The target is a YolD-like protein from Streptococcus, and the sequence used here may be just one domain of it.

Target sequence: MLIFSTDLAPVEKLHLLSQLYISQLKGCFVVKEKKQKTTIIGVVRELSPQTLSIRTNEEYRLIEVADILEIRLWEEGIYD

The binder is an antibody Fv, numbered sequentially along each of its heavy and light chains.

Starting design: VH: QVQLQQSGPELVRPGVSVKISCKGSGYTFTKYNIHWVKQSHAESLEWIGVINPEDGNTNYNQKFKDKATMTVDISSSTAYLELARLTSEDSAIYYCARFDLLSHPLTYWGQGTLVTVSS VL: DIVMTQTPKFLLVSAGDKVTITCKASQSIYDFLTWYQQKPGQSPKLLIYYASNRHTGVPDRFTGSGYGTDFTFTISTVQAEDLAVYFCQQLLLLPVTFGGGTKVEIK

Computed backbone of the complex, before any changes:
Amino acid sequence: MLIFSTDLAPVEKLHLLSQLYISQLKGCFVVKEKKQKTTIIGVVRELSPQTLSIRTNEEYRLIEVADILEIRLWEEGIYD
Amino acid sequence: QVQLQQSGPELVRPGVSVKISCKGSGYTFTKYNIHWVKQSHAESLEWIGVINPEDGNTNYNQKFKDKATMTVDISSSTAYLELARLTSEDSAIYYCARFDLLSHPLTYWGQGTLVTVSS
Amino acid sequence: DIVMTQTPKFLLVSAGDKVTITCKASQSIYDFLTWYQQKPGQSPKLLIYYASNRHTGVPDRFTGSGYGTDFTFTISTVQAEDLAVYFCQQLLLLPVTFGGGTKVEIK
Repeated sequence: MLIFSTDLAPVEKLHLLSQLYISQLKGCFVVKEKKQKTTIIGVVRELSPQTLSIRTNEEYRLIEVADILEIRLWEEGIYD
Repeated sequence: QVQLQQSGPELVRPGVSVKISCKGSGYTFTKYNIHWVKQSHAESLEWIGVINPEDGNTNYNQKFKDKATMTVDISSSTAYLELARLTSEDSAIYYCARFDLLSHPLTYWGQGTLVTVSS
Repeated sequence: DIVMTQTPKFLLVSAGDKVTITCKASQSIYDFLTWYQQKPGQSPKLLIYYASNRHTGVPDRFTGSGYGTDFTFTISTVQAEDLAVYFCQQLLLLPVTFGGGTKVEIK
């Protein structure tokens, strides 16, 4: 299980994101949006050092790398 | 004891298709994606794409989007690469490979499948 | 696509020599660089990941360094069994791209 917090160096966040991107594995991302935390479950489809796009079951989400608070591998039955 | 066992060599005529296989064992097949790599010469490696066995989701190198089709059969723990309308430029060794996500990218490689396109 | 330029293409060396191979990326890939060894008739084998970390079981004579665009792979004292083609690979962005390879032969 991959876990990232805002206490990690930016390059370590990018390591985890790149691994998920290259492997095309489904991830679980906790993202700061304005004043809220939002959980996004999906596959990273595009990645740059600054932004990523995540394909969810329903839509494409464009996200700033800096706004990601947590990263985990998605596990069926654990997430609501 | 993670193993990726590929199908045997193919000798084919130009214009036909070939489908090669990669059977994964020693791990949970649906938990790790399969990458495909082409080696045209000893010093020429090209990434074809990646497939997620759980849902069949794919990402192709644009260069191969009209040439290659990746599929999986979960029940047999087998990934497939189909190559269409073969030409001599498709003659190569084709590898499947698996990530070790947490620490070691592309750690496990199949033995390779030689495809020879001859007239 | 990120272009990986690998030099030299060929080295003929004696056992015990130091081998140095370089890889240059067309844009910063930070430390997202992997080195592989491919012996004749075999699949590629992982040696170094994230530019400088040896994979389990890889002898200490194999080292890697670099960050950004310029990367170096070194065999400190080459052995006869090190005859192979060596590849770098970037793993920052899709499509994954490889260097052109370096064939190392032992005379």

The site centres on a helical stretch of the target, V11 to S23, and the loop residues Q24 and L25, with strand residues R45, L47 and L73 alongside. All structures and outcomes here come from computational prediction and may not reflect real binding. Each round is compared with the baseline, the best design up to that point.

## Round 1

Is light L93Q a favourable change for binding the target?

Prediction: No, unfavourable. Light L93 rests against target L47, and with glutamine the complex cannot be modelled with confidence. A polar amide is probably a poor partner for that leucine.

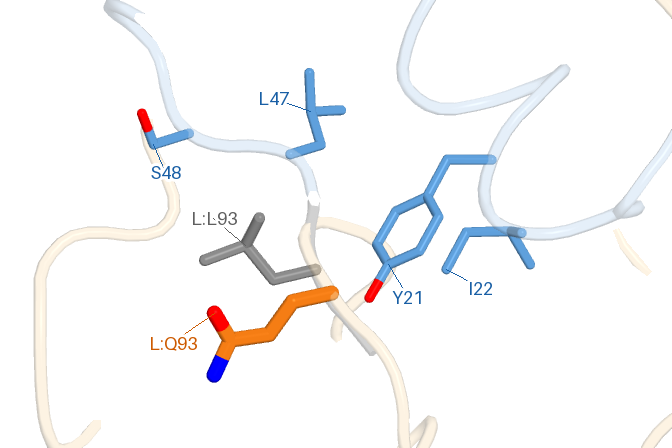
Light L93Q near target Y21, I22 and L47, with the old side chain gray, the new one orange and target residues blue. Dashes in these pictures mark polar contacts in a single prediction; the text counts only contacts that most of the models share.

## Round 2

Does heavy L101Y with light L94F retain, exceed or fall short of the baseline's binding?

Prediction: It falls short. Heavy L101 lies among target Q19, L20, L25 and L73, its backbone hydrogen-bonding to Q19, while light L94 meets target Y21 and I22. The variant has no reliable pose. Either new ring could be too bulky.

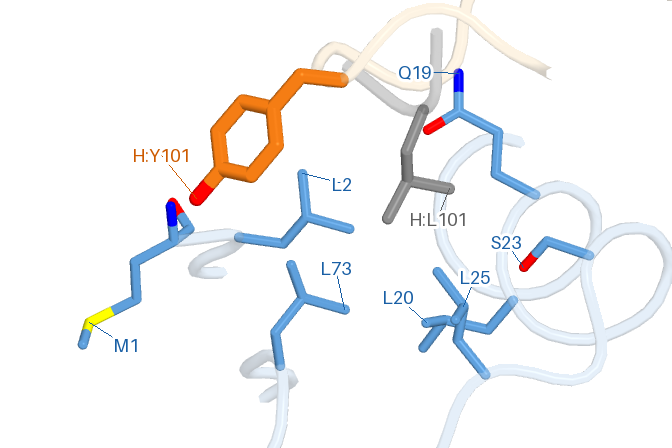
Heavy L101Y, overlaid on the earlier pose, near target Q19, L20, L25 and L73.

## Round 3

Is heavy N33A/L101I positive, negative or null for affinity?

Prediction: Positive, most likely, and this becomes the baseline. Heavy A33 still touches target S23 but gives up asparagine's hydrogen bond to its backbone. Heavy I101 contacts only target Q19 in this model. The backbone bond to Q19 passes to heavy L102, which leaves target L2. These sparser contacts do not explain the gain, and neither mutation can be credited alone.

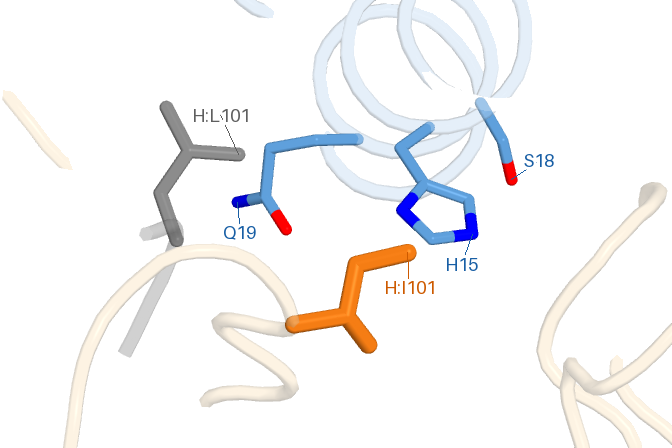
Heavy L101I near target H15, S18 and Q19, with the old binder overlaid on the new pose.

## Round 4

Would heavy F99I with light L93I favour binding?

Prediction: No, the pair is unfavourable. Heavy F99 only grazes target Q19, I22 and S23, while light L93 sits against target Y21 and L47. The variant's placement is uncertain. Both positions stay hydrophobic, so shape may matter at one or both.

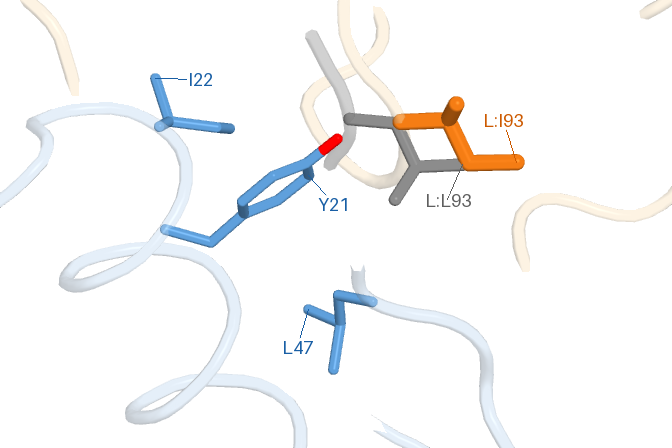
Light L93I near target Y21, I22 and L47.

## Round 5

How does light L94T compare with the baseline in binding?

Prediction: It falls short. Light L94 nestles against target Y21, I22 and Q24, and the threonine variant yields no dependable pose. A shorter, more polar side chain probably cannot cover this largely nonpolar patch.

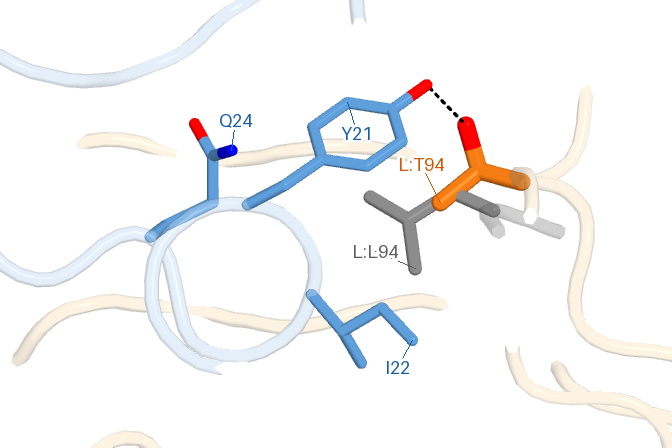
Light L94T near target Y21, I22 and Q24.

## Round 6

How would you rate heavy N59Y for affinity?

Prediction: Positive, most likely, and it is carried forward. Asparagine touches only target Q24. Tyrosine keeps that contact, lies against target R45 and hydrogen-bonds to target Y21, while heavy N57 gains a bond to Q24. The longer side chain appears to bridge the helix and the neighbouring strand, offering a flat ring for packing and a hydroxyl for bonding.

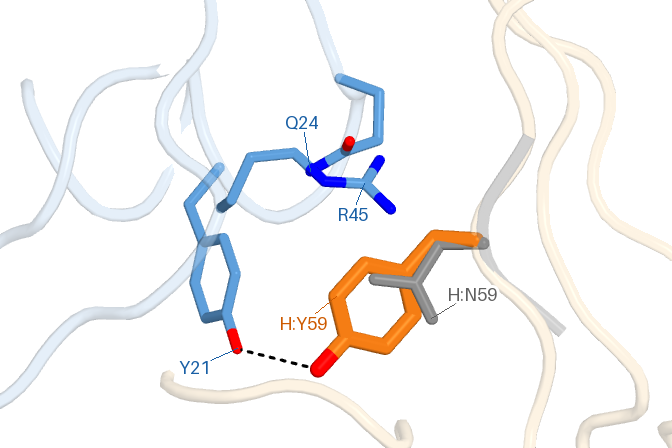
Heavy N59Y near target Y21, Q24 and R45.

## Round 7

Is heavy N52Y a favourable change?

Prediction: No, unfavourable. Heavy N52 hydrogen-bonds to the backbone of target Q24, and tyrosine trades that bond for contact with target L25. The new packing apparently does not make up for the lost bond, the ring's bulk beside the loop, or both.

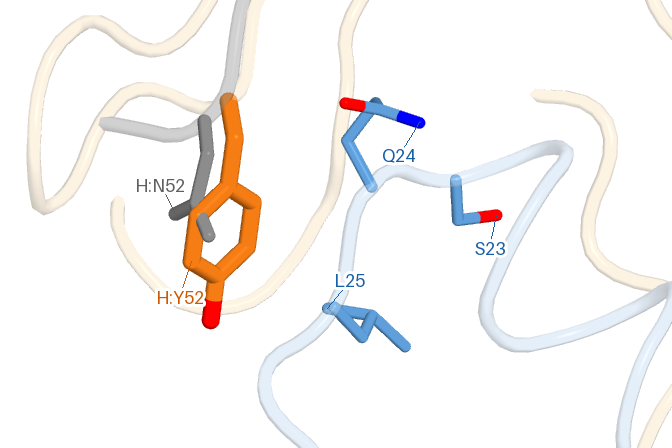
Heavy N52Y near target S23, Q24 and L25.

## Round 8

Does heavy K31S/L102K match, exceed or fall short of the baseline?

Prediction: It falls short. Heavy position 31 just brushes target L25 with either residue. Heavy L102 contacts target L2 and Q19 and makes a backbone hydrogen bond to Q19, whereas lysine hardly reaches Q19. Losing that packing is a plausible cause, though the serine may contribute.

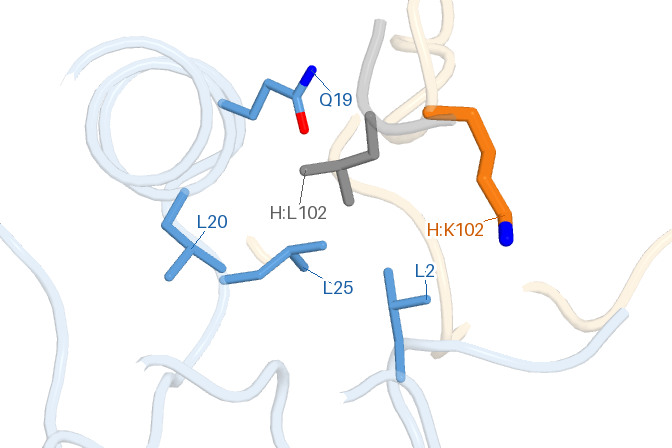
Heavy L102K near target L2, Q19, L20 and L25.

## Round 9

Is light V96Y positive, negative or null for affinity?

Prediction: Strongly negative, most likely. Light V96 presses on target I22, as do heavy H35 and light L94. With tyrosine, no trustworthy pose emerges. The closely surrounded I22 probably leaves too little room here for a ring.

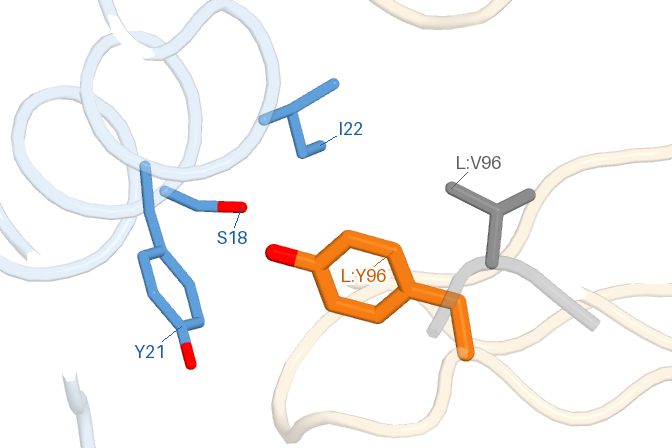
Light V96Y near target S18, Y21 and I22.

## Round 10

Can you say whether light Y30W/L93M favours binding?

Prediction: No, it is unfavourable. Light W30 keeps tyrosine's contacts with target L14 and P49 but misses V11. Light M93 only skims target Y21, I22 and L47, where leucine sits snugly against Y21 and L47. Heavy Y59 also loses its bond to target Y21, and heavy I101 and L102 each lose a contact with target Q19. The loosening seems to spread across both chains.

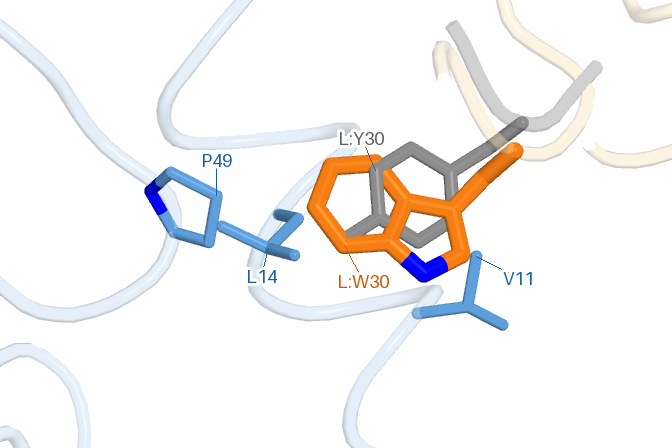
Light Y30W near target V11, L14 and P49.

## Round 11

Where does heavy K31S/E54K stand against the baseline's binding?

Prediction: It falls short. Heavy E54 lies near target E76, another negative charge. Lysine removes that repulsion but makes only glancing contact with target W74 and E76. Heavy S31 loses lysine's faint touch on target L25. These small peripheral changes do not clearly explain the loss.

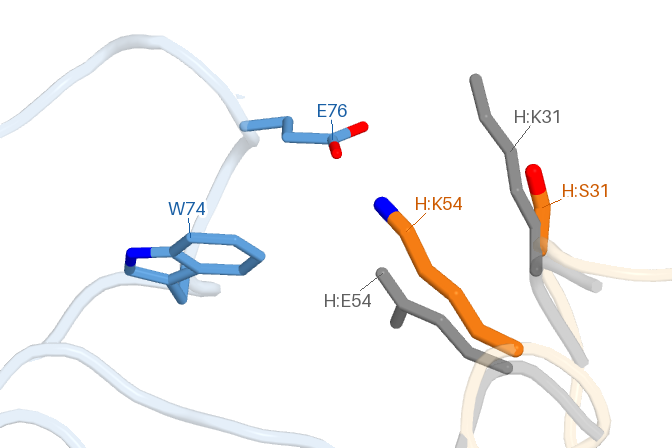
Heavy E54K and K31S, with target W74 and E76.

## Round 12

How would you rate light L94F for affinity?

Prediction: Strongly negative, most likely. Leucine's fit against target Y21 and I22 gives way to a complex that cannot be placed reliably. This mutation from round 2 is thus harmful by itself. Since threonine also loses, the position seems to need leucine's size and shape as well as its nonpolar character.

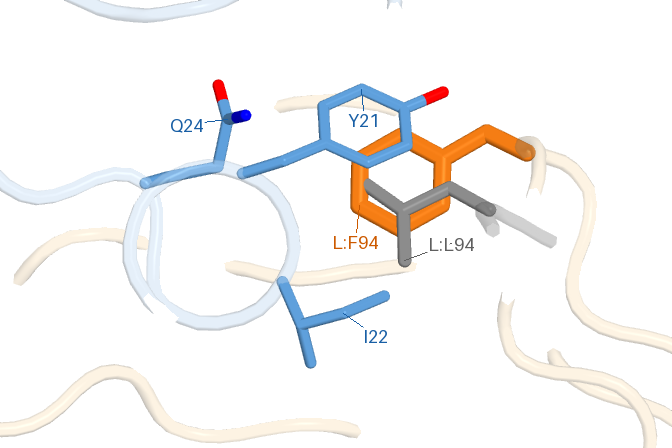
Light L94F near target Y21, I22 and Q24.

## Round 13

Is heavy K31S with light Y30F a favourable change?

Prediction: No, unfavourable. Light F30 holds target L14 and P49 but, like tryptophan, lets go of V11. Heavy position 31 remains marginally in touch with target L25. Tyrosine's hydroxyl may provide useful reach, but K31S, now in three losing pairs, could also be responsible.

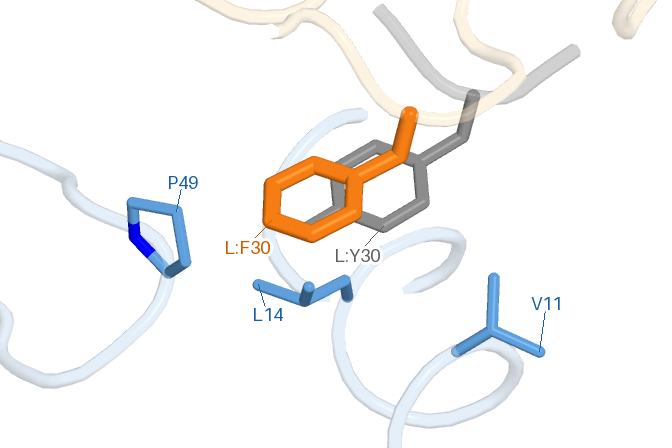
Light Y30F near target V11, L14 and P49.

## Round 14

Does heavy E54K/Y59N retain, exceed or fall short of the baseline's binding?

Prediction: It falls far short. Heavy K54 now forms a salt bridge with target E76. Heavy N59, however, keeps only target Q24, losing the bond to Y21 and the contact with R45, and light Y50 loses its bond to target Q19. Given round 6, removing the tyrosine probably accounts for much of the drop, and a salt bridge at the rim does not compensate.

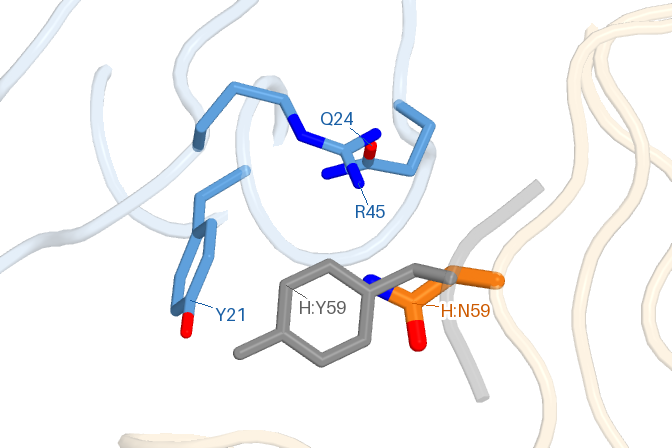
Heavy Y59N near target Y21, Q24 and R45.

## Round 15

Is heavy Y59E with light L92N positive, negative or null for affinity?

Prediction: Negative, most likely. Heavy E59 keeps target Q24 and forms a salt bridge with R45, but has no bond to Y21. Light L92 contacts target L14 and hydrogen-bonds through its backbone to S18, while asparagine does neither and just grazes Y21. Elsewhere, heavy K31 pairs with target E75, but heavy V50, T58 and I101 lose contacts. The new charge pairs, probably exposed to water, seem worth less than what they replace.

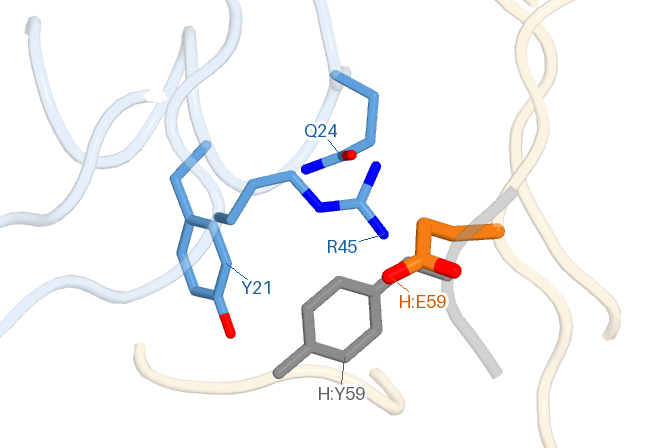
Heavy Y59E near target Y21, Q24 and R45.

## Round 16

Would heavy A33W with light L94V favour binding?

Prediction: No, the pair is strongly unfavourable. Heavy A33 sits against target S23 and light L94 against target Y21 and I22, and the variant has no credible pose. Tryptophan may crowd the serine, valine may be too short to replace leucine, or both.

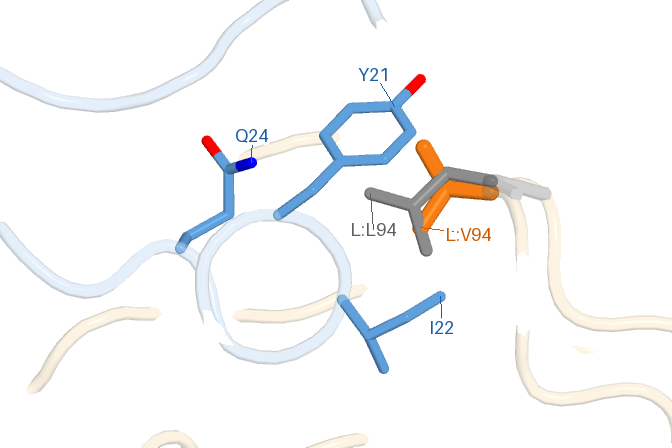
Light L94V, overlaid on the earlier pose, near target Y21, I22 and Q24.

## Round 17

How does heavy H35Y/N52T compare with the baseline in binding?

Prediction: It exceeds the baseline and replaces it. Heavy Y35 keeps histidine's contact with target I22 and adds a hydrogen bond to that residue's backbone. Heavy T52 exchanges a bond to the backbone of target Q24 for packing against Q24 and L25. Heavy I101 now reaches target L20 and L73, and light L91 meets target I22. This closer nonpolar fit may outweigh the contacts that heavy N57 loses with target Q24, and heavy I101 and L102 with target Q19.

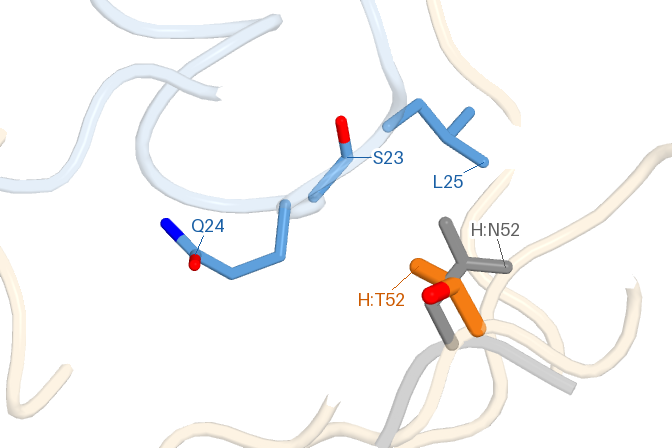
Heavy N52T near target S23, Q24 and L25.

## Round 18

How would you rate heavy Y35H for affinity?

Prediction: Strongly negative, most likely. Histidine still touches target I22 but makes no bond to its backbone. Heavy I101 withdraws from target L20 and L73, although light Y30 and F32 pick up target P49 and L14, respectively. This single reversal shows that the tyrosine matters when heavy T52 is present, probably because its hydroxyl reaches a backbone group that histidine cannot.

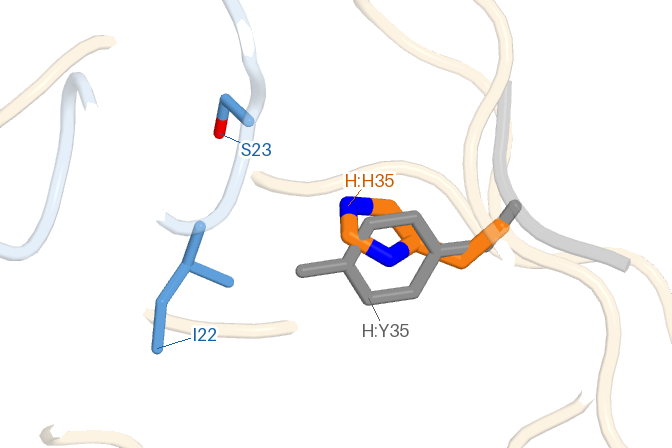
Heavy Y35H near target I22 and S23.

## What the target wants

The best design is that of round 17, carrying heavy N33A/H35Y/N52T/N59Y/L101I and the original light chain. It is predicted to bind far better than the start, with moderate confidence in the modelled interface.

Final design: VH: QVQLQQSGPELVRPGVSVKISCKGSGYTFTKYAIYWVKQSHAESLEWIGVITPEDGNTYYNQKFKDKATMTVDISSSTAYLELARLTSEDSAIYYCARFDILSHPLTYWGQGTLVTVSS VL: DIVMTQTPKFLLVSAGDKVTITCKASQSIYDFLTWYQQKPGQSPKLLIYYASNRHTGVPDRFTGSGYGTDFTFTISTVQAEDLAVYFCQQLLLLPVTFGGGTKVEIK

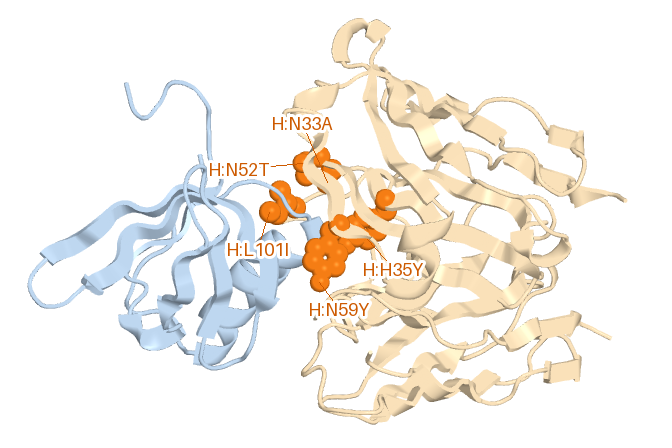
The final complex, with the target pale blue, the binder pale orange and side chains that differ from the start as orange spheres.

The predictions favour a closely fitted nonpolar surface around target Y21 and I22, made by leucines at light 93 and 94 and a small valine at light 96. They also favour two tyrosines that both pack and hydrogen-bond: heavy Y35 at target I22, and heavy Y59 across target Y21, Q24 and R45.

With support only from paired mutations, they favour compact residues at heavy 33 and 52 beside target S23 to L25, isoleucine at heavy 101 against target L20, L25 and L73, and keeping light Y30 and L92 over target L14.

They argue against rings at light 94, light 96 and heavy 52, polar replacements for light L93 and L94, and giving up packing for salt bridges at the edge of the site.